Changing a nanobody against a polymerase beta nucleotidyltransferase domain protein

The target is a polymerase beta nucleotidyltransferase domain-containing protein from Hyphomicrobiales.

Target sequence: MDPELLIWFPRIAEWARSVPQIKEVWVFGSRARGNHRPDSDLDVAVVMADGDEGQRLGNWFALAKNWETELSMLISVRVDLDIGDADIATSVVAPALAREGICVFRRTME

Starting nanobody, numbered sequentially along the chain: QVKLEESGGGLVQAGGSLRLSCAASGSTSGLKNMGWFRQAPGKEREFVADIRIGSGNTYYADSVKGRFTIYRDNYKNTVYLQMNSLKPEDTAVYYCNAWDRGTLENYWGQGTQVTVSS

In silico complex, binder last:
């Protein structure tokens, strides 16, 4: 695993725990594969908590820009944030998560 | 800075069509997403449609899927919302939104009124 990810993952997990709208956070892309450039973005996917597709997508577009800002300020590279819900994720993101996705955070039901 | 200008709103009968335009000007090279939200009187602003710049991936609220189409003209830095089969519940002020991931700035237009009469 890339040493930078070992530093970033605990920070990302702590951040995600404080955001009730997030069920899971995943890292994918060149940094997950280990073939990135030093200045590559960190590709991050969020699986949204609770709700039907419309509710999850609505919350996503209401909040994701704030989340991308917060995450990008939390670590030393820019974050490229996308929705990771299996029923919403794009034809690029969904296969990438299946192939190389690393789960950083998963909310337990309480 | 990015400035967003909406146009194309108006009054239309139920079942009709309108096309909204949002022209982005200024320092637009960092824009990641452009899209539309709407706000009806007494309701919160809600998501309508979004397009990812570059890839062209699109997303739609359930209430507009199959009726609305978002698309972009790369030459004009302009995003369009084609609205077909309009219903009275589509009546709202429609706001263009753009997200610049490079500068971490979120931009809104001033809004354009869409009114659908029964």
């Amino acid at each position: 695993m890339d040493p930078e990810l070992l530093i970033w993952f605990p920070r990302i997990a702590e951040w995600a725990r404080s955001v009730p709208q997030i069920k899971e956070v995943w890292v994918f892309g060149s940094r997950a594969r280990g073939n990135h450039r030093p200045d590559s973005d960190l590709d991050v996917a969020v699986v949204m908590a609770d709700g039907d597709e419309g509710q999850r997508l609505g919350n996503w577009f209401a909040l994701a820009k704030n989340w991308e800002t917060e995450l990008s300020m939390l670590i030393s590279v820019r974050v490229d944030l996308d929705i990771g819900d299996a029923d919403i994720a794009t034809s690029v993101v969904a296969p990438a998560l299946a192939r190389e996705g690393i789960c950083v955070f998963r909310r337990t039901m309480e | 800075q990015v400035k967003l200008e909406e146009s194309g709103g108006g009054l239309v009968q139920a079942g009709g069509s309108l096309r909204l335009s949002c022209a982005a000007s200024g320092s637009t090279s960092g824009l990641k997403n452009m899209g539309w939200f709407r706000q009806a009187p007494g309701k919160e602003r809600e998501f309508v449609a979004d397009i990812r710049i570059g890839s062209g991936n699109t997303y739609y609220a359930d209430s507009v899927k199959g009726r609305f189409t978002i698309y972009r003209d790369n030459y004009k830095n302009t995003v369009y919302l084609q609205m077909n089969s309009l219903k009275p519940e589509d009546t709202a002020v429609y706001y263009c939104n753009a997200w610049d991931r490079g500068t971490l700035e979120n931009y809104w237009g001033q809004g354009t009124q869409v009114t659908v009469s029964s």

All structures and binding effects described here are computer predictions, not measurements.

1. Q: With the starting nanobody as the parent sequence, what does Tyr59→Leu in CDR2 do? A: It is expected to hurt badly. The binder's Tyr59 lies against the target's Leu57, Phe61, Ile88 and Thr90 and hydrogen-bonds to its Asp82. With leucine, the candidate has no reliable predicted placement on the target. Leucine is hydrophobic but lacks the broad, flat ring, which probably matters for covering this largely nonpolar patch.

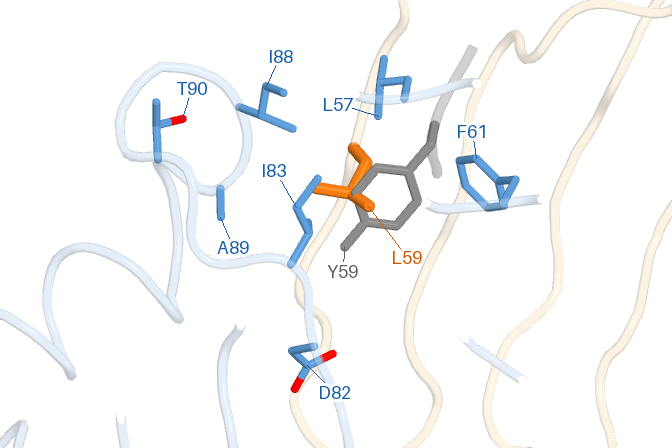
Tyr59→Leu near the target's Leu57, Phe61, Asp82 and Ile88, with the old side chain in gray, the new one in orange and target residues in blue. Each close-up shows one of several predicted models, with close polar atoms joined by dashes; the text counts only contacts that most of the models share.

2. Q: How does Asn106→Phe in CDR3 fare? A: This change is expected to hurt severely. The binder's Asn106 rests against Lys65 on a target helix, and with phenylalanine the modelled binding arrangement becomes uncertain. A small polar amide is a natural neighbor for lysine, whereas a bulky ring may not fit there.

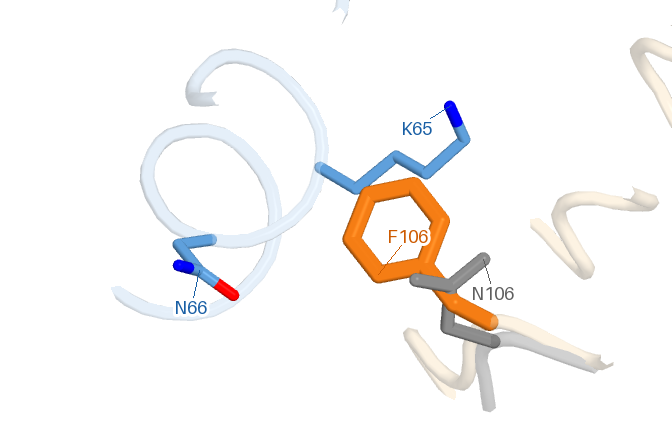
Asn106→Phe overlaid on the parent's pose, beside the target's Lys65 and Asn66.

3. Q: What follows from Tyr59→Gln in CDR2? A: Expect it to hurt predicted binding greatly. No dependable complex emerges. Glutamine could in principle hydrogen-bond to the target's Asp82 as tyrosine does, but its flexible, polar side chain is probably a poor substitute for a ring against the target's Leu57, Phe61 and Ile88.

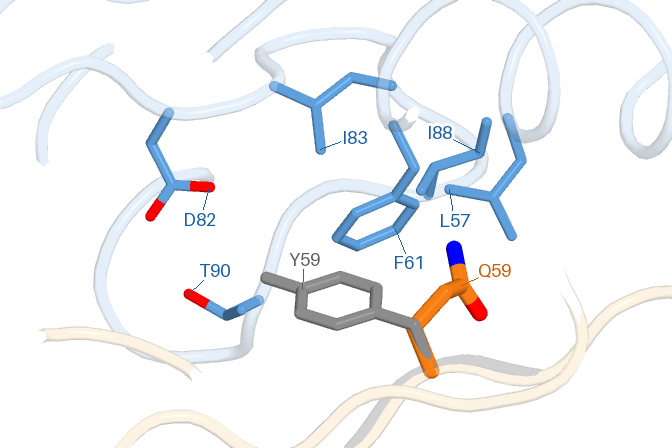
Tyr59→Gln overlaid on the parent's pose, near the target's Leu57, Phe61, Asp82 and Ile88.

4. Q: Is Tyr59→Ile expected to help or hurt? A: It is expected to hurt, and by a wide margin. Tyrosine's contacts around the target's Leu57 and Phe61 give way to a complex too uncertain to interpret. Isoleucine branches close to the backbone and has less reach. Taken with leucine, it suggests that hydrophobicity alone is not enough at position 59.

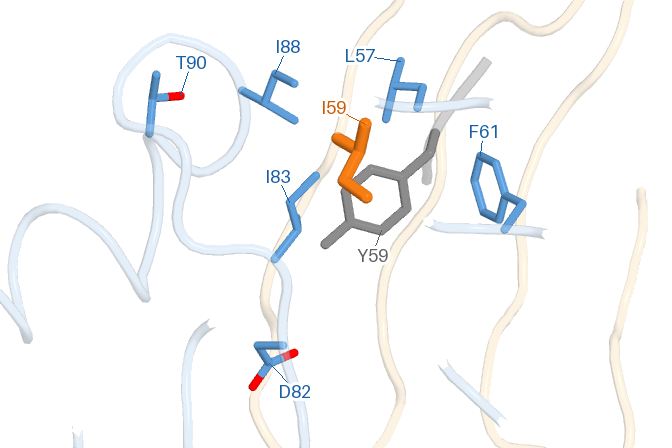
Tyr59→Ile among the target's Leu57, Phe61, Ile83, Ile88 and Thr90.

5. Q: What is the effect of Asp50→Val in CDR2? A: The candidate is expected to suffer heavily. The binder's Asp50 touches the target's Phe61, so a nonpolar replacement might seem a better match, yet the valine version finds no trustworthy position on the target. That contact does not explain the loss. Aspartate may help organize nearby binder side chains, such as Arg52.

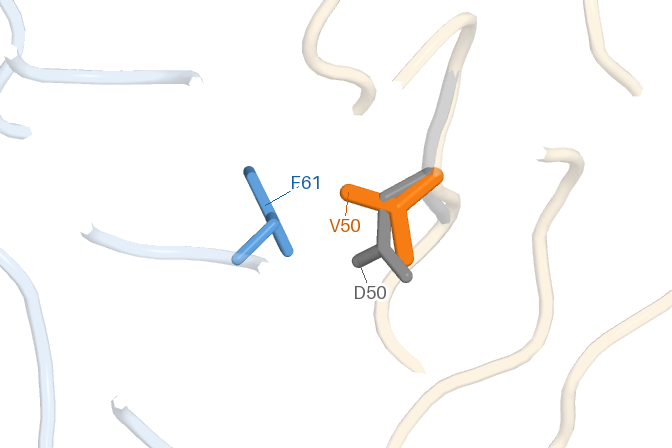
Asp50→Val overlaid on the parent's pose, next to the target's Phe61.

6. Q: How does Asn97→Tyr in CDR3 compare with the parent sequence? A: It is expected to hurt a great deal. The binder's Asn97 hydrogen-bonds to the target's Lys65, and with tyrosine the docking is left unresolved. The much longer side chain probably cannot put its oxygen where the amide's was, and it may crowd the target helix.

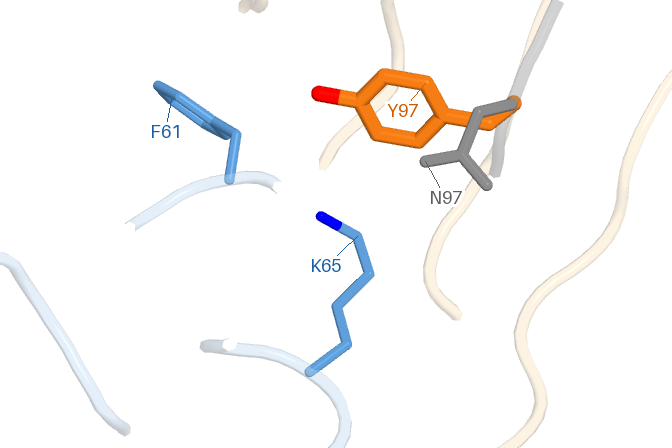
Asn97→Tyr with the target's Phe61 and Lys65.

7. Q: What happens with Trp99→Phe in CDR3? A: This is expected to hurt. The binder's Trp99 leans on the target's Lys65 and Glu68 and also hydrogen-bonds to Glu68. The phenylalanine candidate cannot be placed with confidence. It keeps an aromatic ring, but the smaller surface and the missing indole NH, a hydrogen-bond donor, are plausible reasons for the decline.

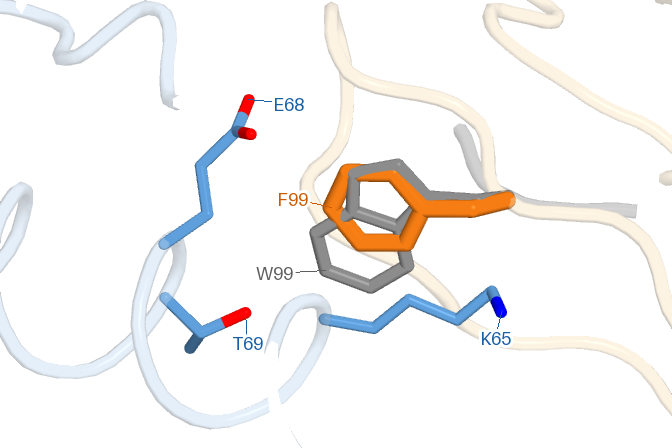
Trp99→Phe beside the target's Lys65, Glu68 and Thr69.

8. Q: What does Leu104→Ile in CDR3 do? A: It is expected to hurt sharply. The binder's Leu104 nestles against the target's Thr69, on a helix, and Arg78, in a loop. With isoleucine, no convincing binding mode appears. The two residues are isomers, so shape is the likely issue: moving the branch toward the backbone may spoil the fit or disturb CDR3.

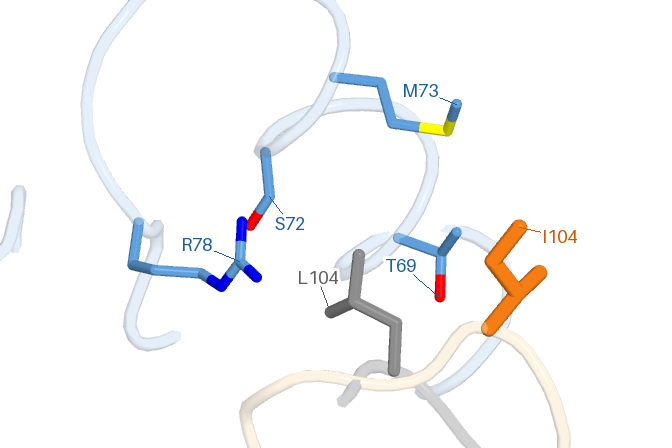
Leu104→Ile overlaid on the parent's pose, near the target's Thr69, Ser72, Met73 and Arg78.

9. Q: How does Lys32→Tyr in CDR1 turn out? A: The change is expected to hurt very substantially. The binder's Lys32 forms salt bridges with the target's Glu68 and Asp80 and hydrogen-bonds to the backbone of its Leu81. With tyrosine, the modelled complex is unreliable. A neutral ring presumably cannot replace a flexible, positively charged side chain between acidic groups.

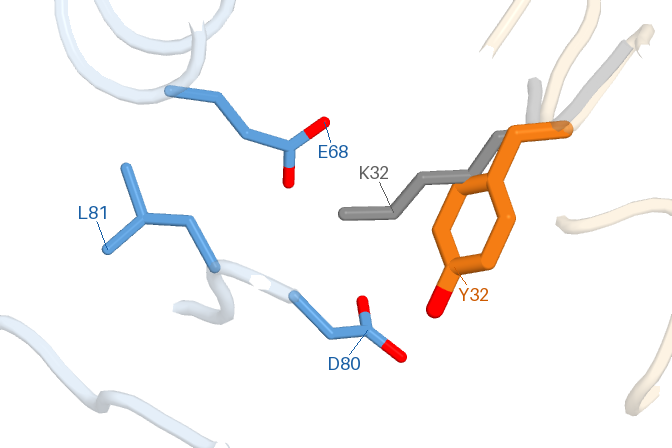
Lys32→Tyr overlaid on the parent's pose, by the target's Glu68, Asp80 and Leu81.

10. Q: What is the outcome of Trp99→Asp in CDR3? A: It is expected to hurt badly, leaving no credible bound arrangement. Aspartate might pair with the target's Lys65, but it gives up tryptophan's broad surface and its hydrogen bond to the target's Glu68. It would also bring a negative charge near that glutamate, which may be why it fares worse than phenylalanine.

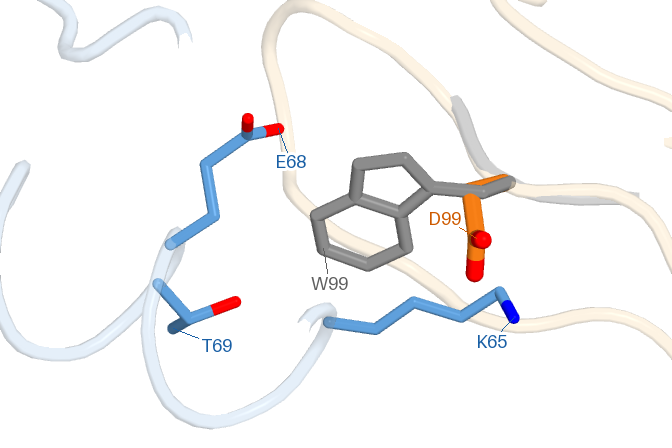
Trp99→Asp overlaid on the parent's pose, with the target's Lys65, Glu68 and Thr69.

11. Q: How does Gly102→Ala in CDR3 fare? A: It is expected to help, and this candidate becomes the parent sequence. Both glycine and alanine hydrogen-bond through their backbone to the target's Arg78, so the contacts at this position do not explain the gain. Alanine allows fewer backbone conformations and may steady the loop while adding little bulk.

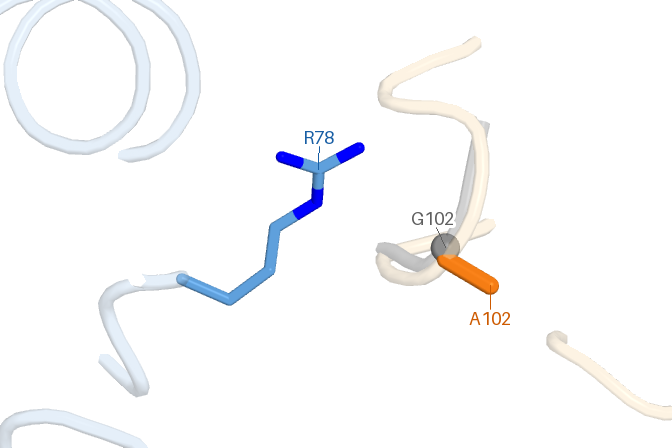
Gly102→Ala next to the target's Arg78.

12. Q: With Ala102 in place, what does Lys32→Leu in CDR1 do? A: It is expected to hurt severely. Leucine's side chain can make neither lysine's salt bridges to the target's Glu68 and Asp80 nor its hydrogen bond to the Leu81 backbone, and the candidate's placement becomes doubtful. Together with the tyrosine result, this points to a need for positive charge here.

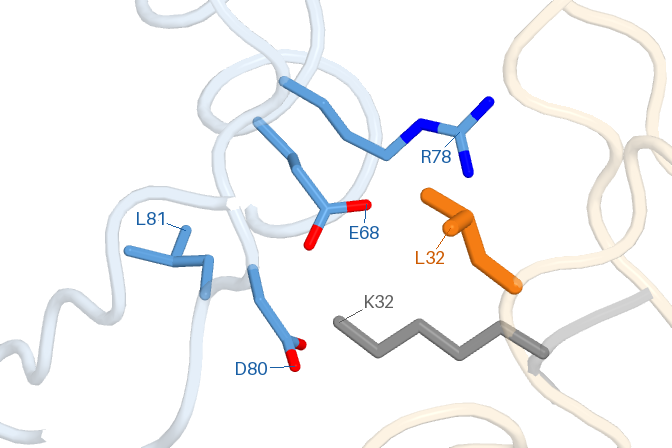
Lys32→Leu near the target's Glu68, Arg78, Asp80 and Leu81.

13. Q: What comes of Asn106→Tyr in CDR3? A: This is expected to hurt greatly. The parent's asparagine sits against the target's Lys65, while the tyrosine candidate yields no well-defined complex. Adding a hydroxyl does not rescue the ring tried earlier, which suggests that aromatic bulk, more than a lack of polarity, is the problem.

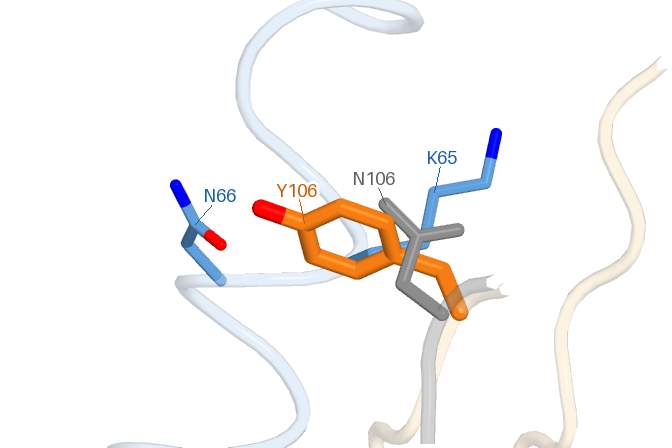
Asn106→Tyr overlaid on the parent's pose, alongside the target's Lys65 and Asn66.

14. Q: Is Arg52→His in CDR2 expected to help or hurt? A: It is expected to hurt considerably more than a mild setback, with a large drop and no reliable docking. The binder's Arg52 makes salt bridges to Asp80 and Asp82 along a target strand. Histidine is shorter and mostly uncharged at neutral pH, so it probably lacks both the reach and the charge to engage these aspartates.

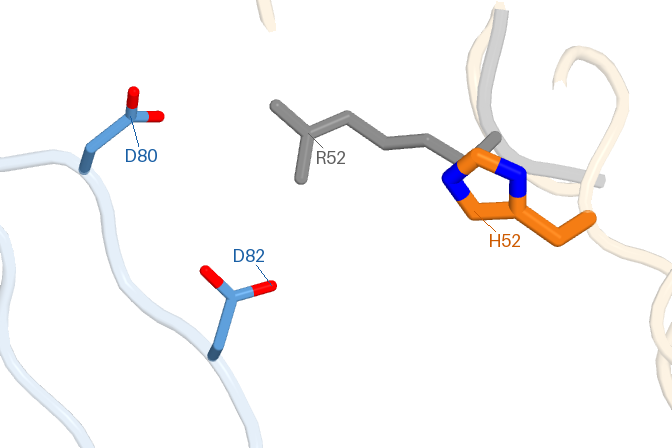
Arg52→His with the target's Asp80 and Asp82.

15. Q: What is the effect of Tyr59→Phe in CDR2? A: The change is expected to help, and it joins Ala102 in the parent sequence. Before the change, the binder's Tyr59 touches the target's Leu57, Phe61 and Ile88, but no longer shows the starting design's hydrogen bond to Asp82. Phenylalanine keeps those contacts and adds the target's Ile83 and Thr90. Removing the hydroxyl may let the ring settle more closely into the patch. Set against leucine, glutamine and isoleucine, this suggests that the aromatic ring is what matters.

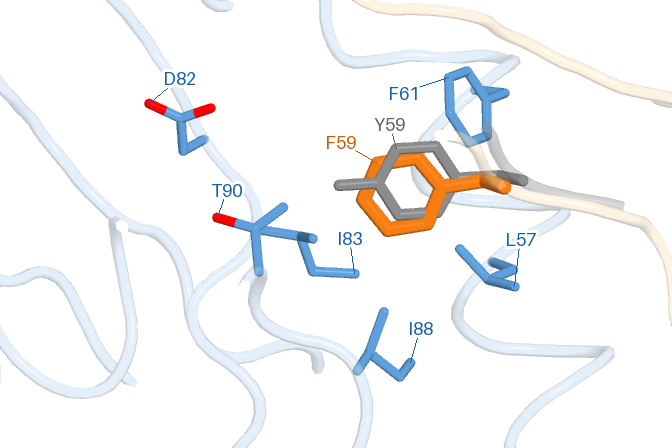
Tyr59→Phe among the target's Leu57, Phe61, Ile83, Ile88 and Thr90.

16. Q: How does Thr103→Val in CDR3 compare with the parent sequence? A: It is expected to help and is carried forward with Phe59 and Ala102. The binder's Thr103 has no consistent contact with the target, and valine only grazes the target's Arg78, which is too little to explain the gain clearly. Swapping a hydroxyl for a methyl keeps the branched shape and might favor the loop's bound conformation.

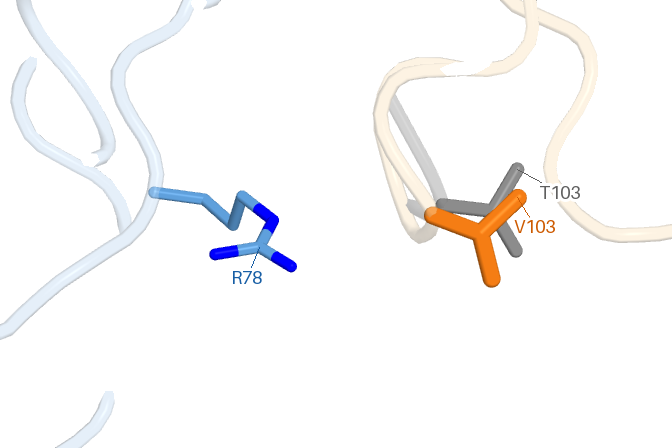
Thr103→Val beside the target's Arg78.

17. Q: What happens with Arg101→Lys in CDR3? A: Expect this one to hurt predicted binding. Lysine preserves arginine's salt bridges with the target's Asp41 and Asp80, along with the backbone hydrogen bond to its Arg78. What disappears is the close packing against the target's Glu68 and Asp80. Arginine's broad, flat guanidinium group therefore seems to contribute shape as well as charge.

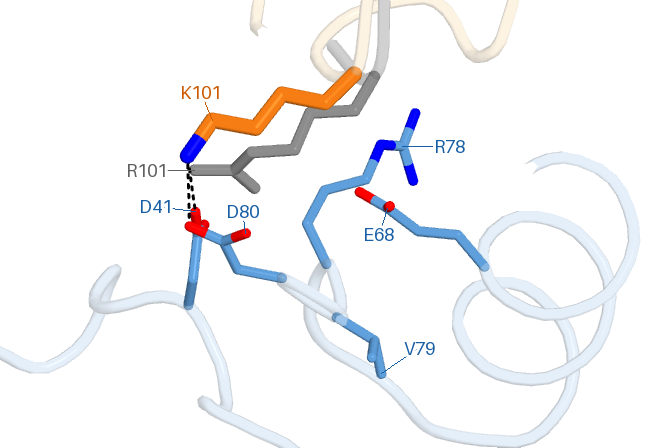
Arg101→Lys near the target's Asp41, Glu68, Arg78 and Asp80.

18. Q: What does Ala102→Phe in CDR3 do? A: It is expected to hurt, so alanine stays. Phenylalanine lies against the target's Arg78 but loses alanine's backbone hydrogen bond to it. The binder's Arg101 also loses its backbone bond to Arg78 and trades packing against the target's Glu68 for a salt bridge, while the binder's Leu104 loses contact with Arg78. The ring appears to shift the loop at a cost that the new contacts do not repay.

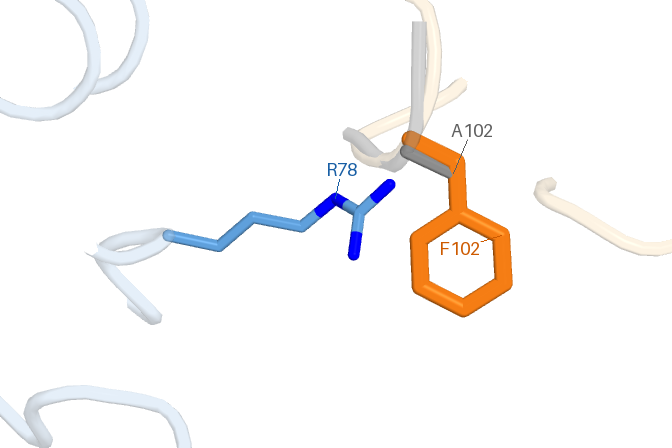
Ala102→Phe next to the target's Arg78.

The best design overall carries Tyr59→Phe/Gly102→Ala/Thr103→Val. It is predicted to bind far better than the starting nanobody, and its interface is modelled with confidence.

Final sequence: QVKLEESGGGLVQAGGSLRLSCAASGSTSGLKNMGWFRQAPGKEREFVADIRIGSGNTFYADSVKGRFTIYRDNYKNTVYLQMNSLKPEDTAVYYCNAWDRAVLENYWGQGTQVTVSS

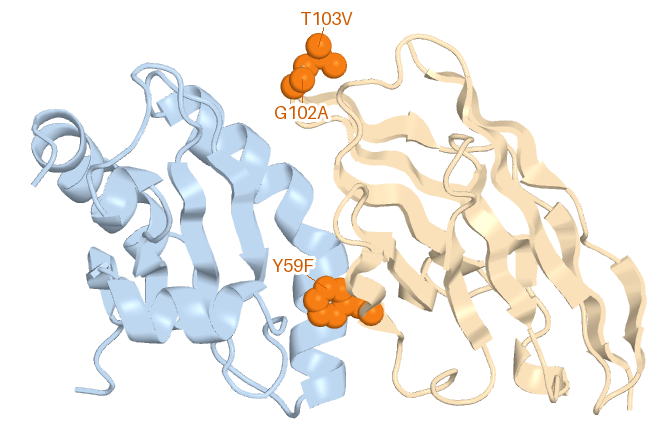
The whole final complex, with the target in pale blue, the binder in pale orange and the side chains that differ from the start as orange spheres.

What does this target want from a binder? The predictions favor positive charge facing its acidic residues: the binder's Lys32 for the target's Glu68 and Asp80, Arg52 for Asp80 and Asp82, and Arg101 for Asp41 and Asp80, where arginine does better than lysine. They also favor an aromatic ring at binder position 59, preferably phenylalanine, over the target's Leu57, Phe61, Ile83, Ile88 and Thr90. The binder's Phe47 and Asp50 border that patch, though only Asp50 was varied.

Along the target helix bearing Lys65, Glu68 and Thr69, the predictions favor tryptophan at binder position 99, compact asparagines at 97 and 106, and leucine at 104. Near the target's Arg78, they prefer a small alanine at 102, which keeps the backbone hydrogen bond, and valine at 103.

They argue against removing the charge at 32 or 52, losing the ring at 59, replacing Trp99 with a smaller or acidic residue, and putting aromatic bulk at 97, 102 or 106. Valine at 50 and isoleucine at 104 are also disfavored, so even a change that looks well matched or conservative can be costly.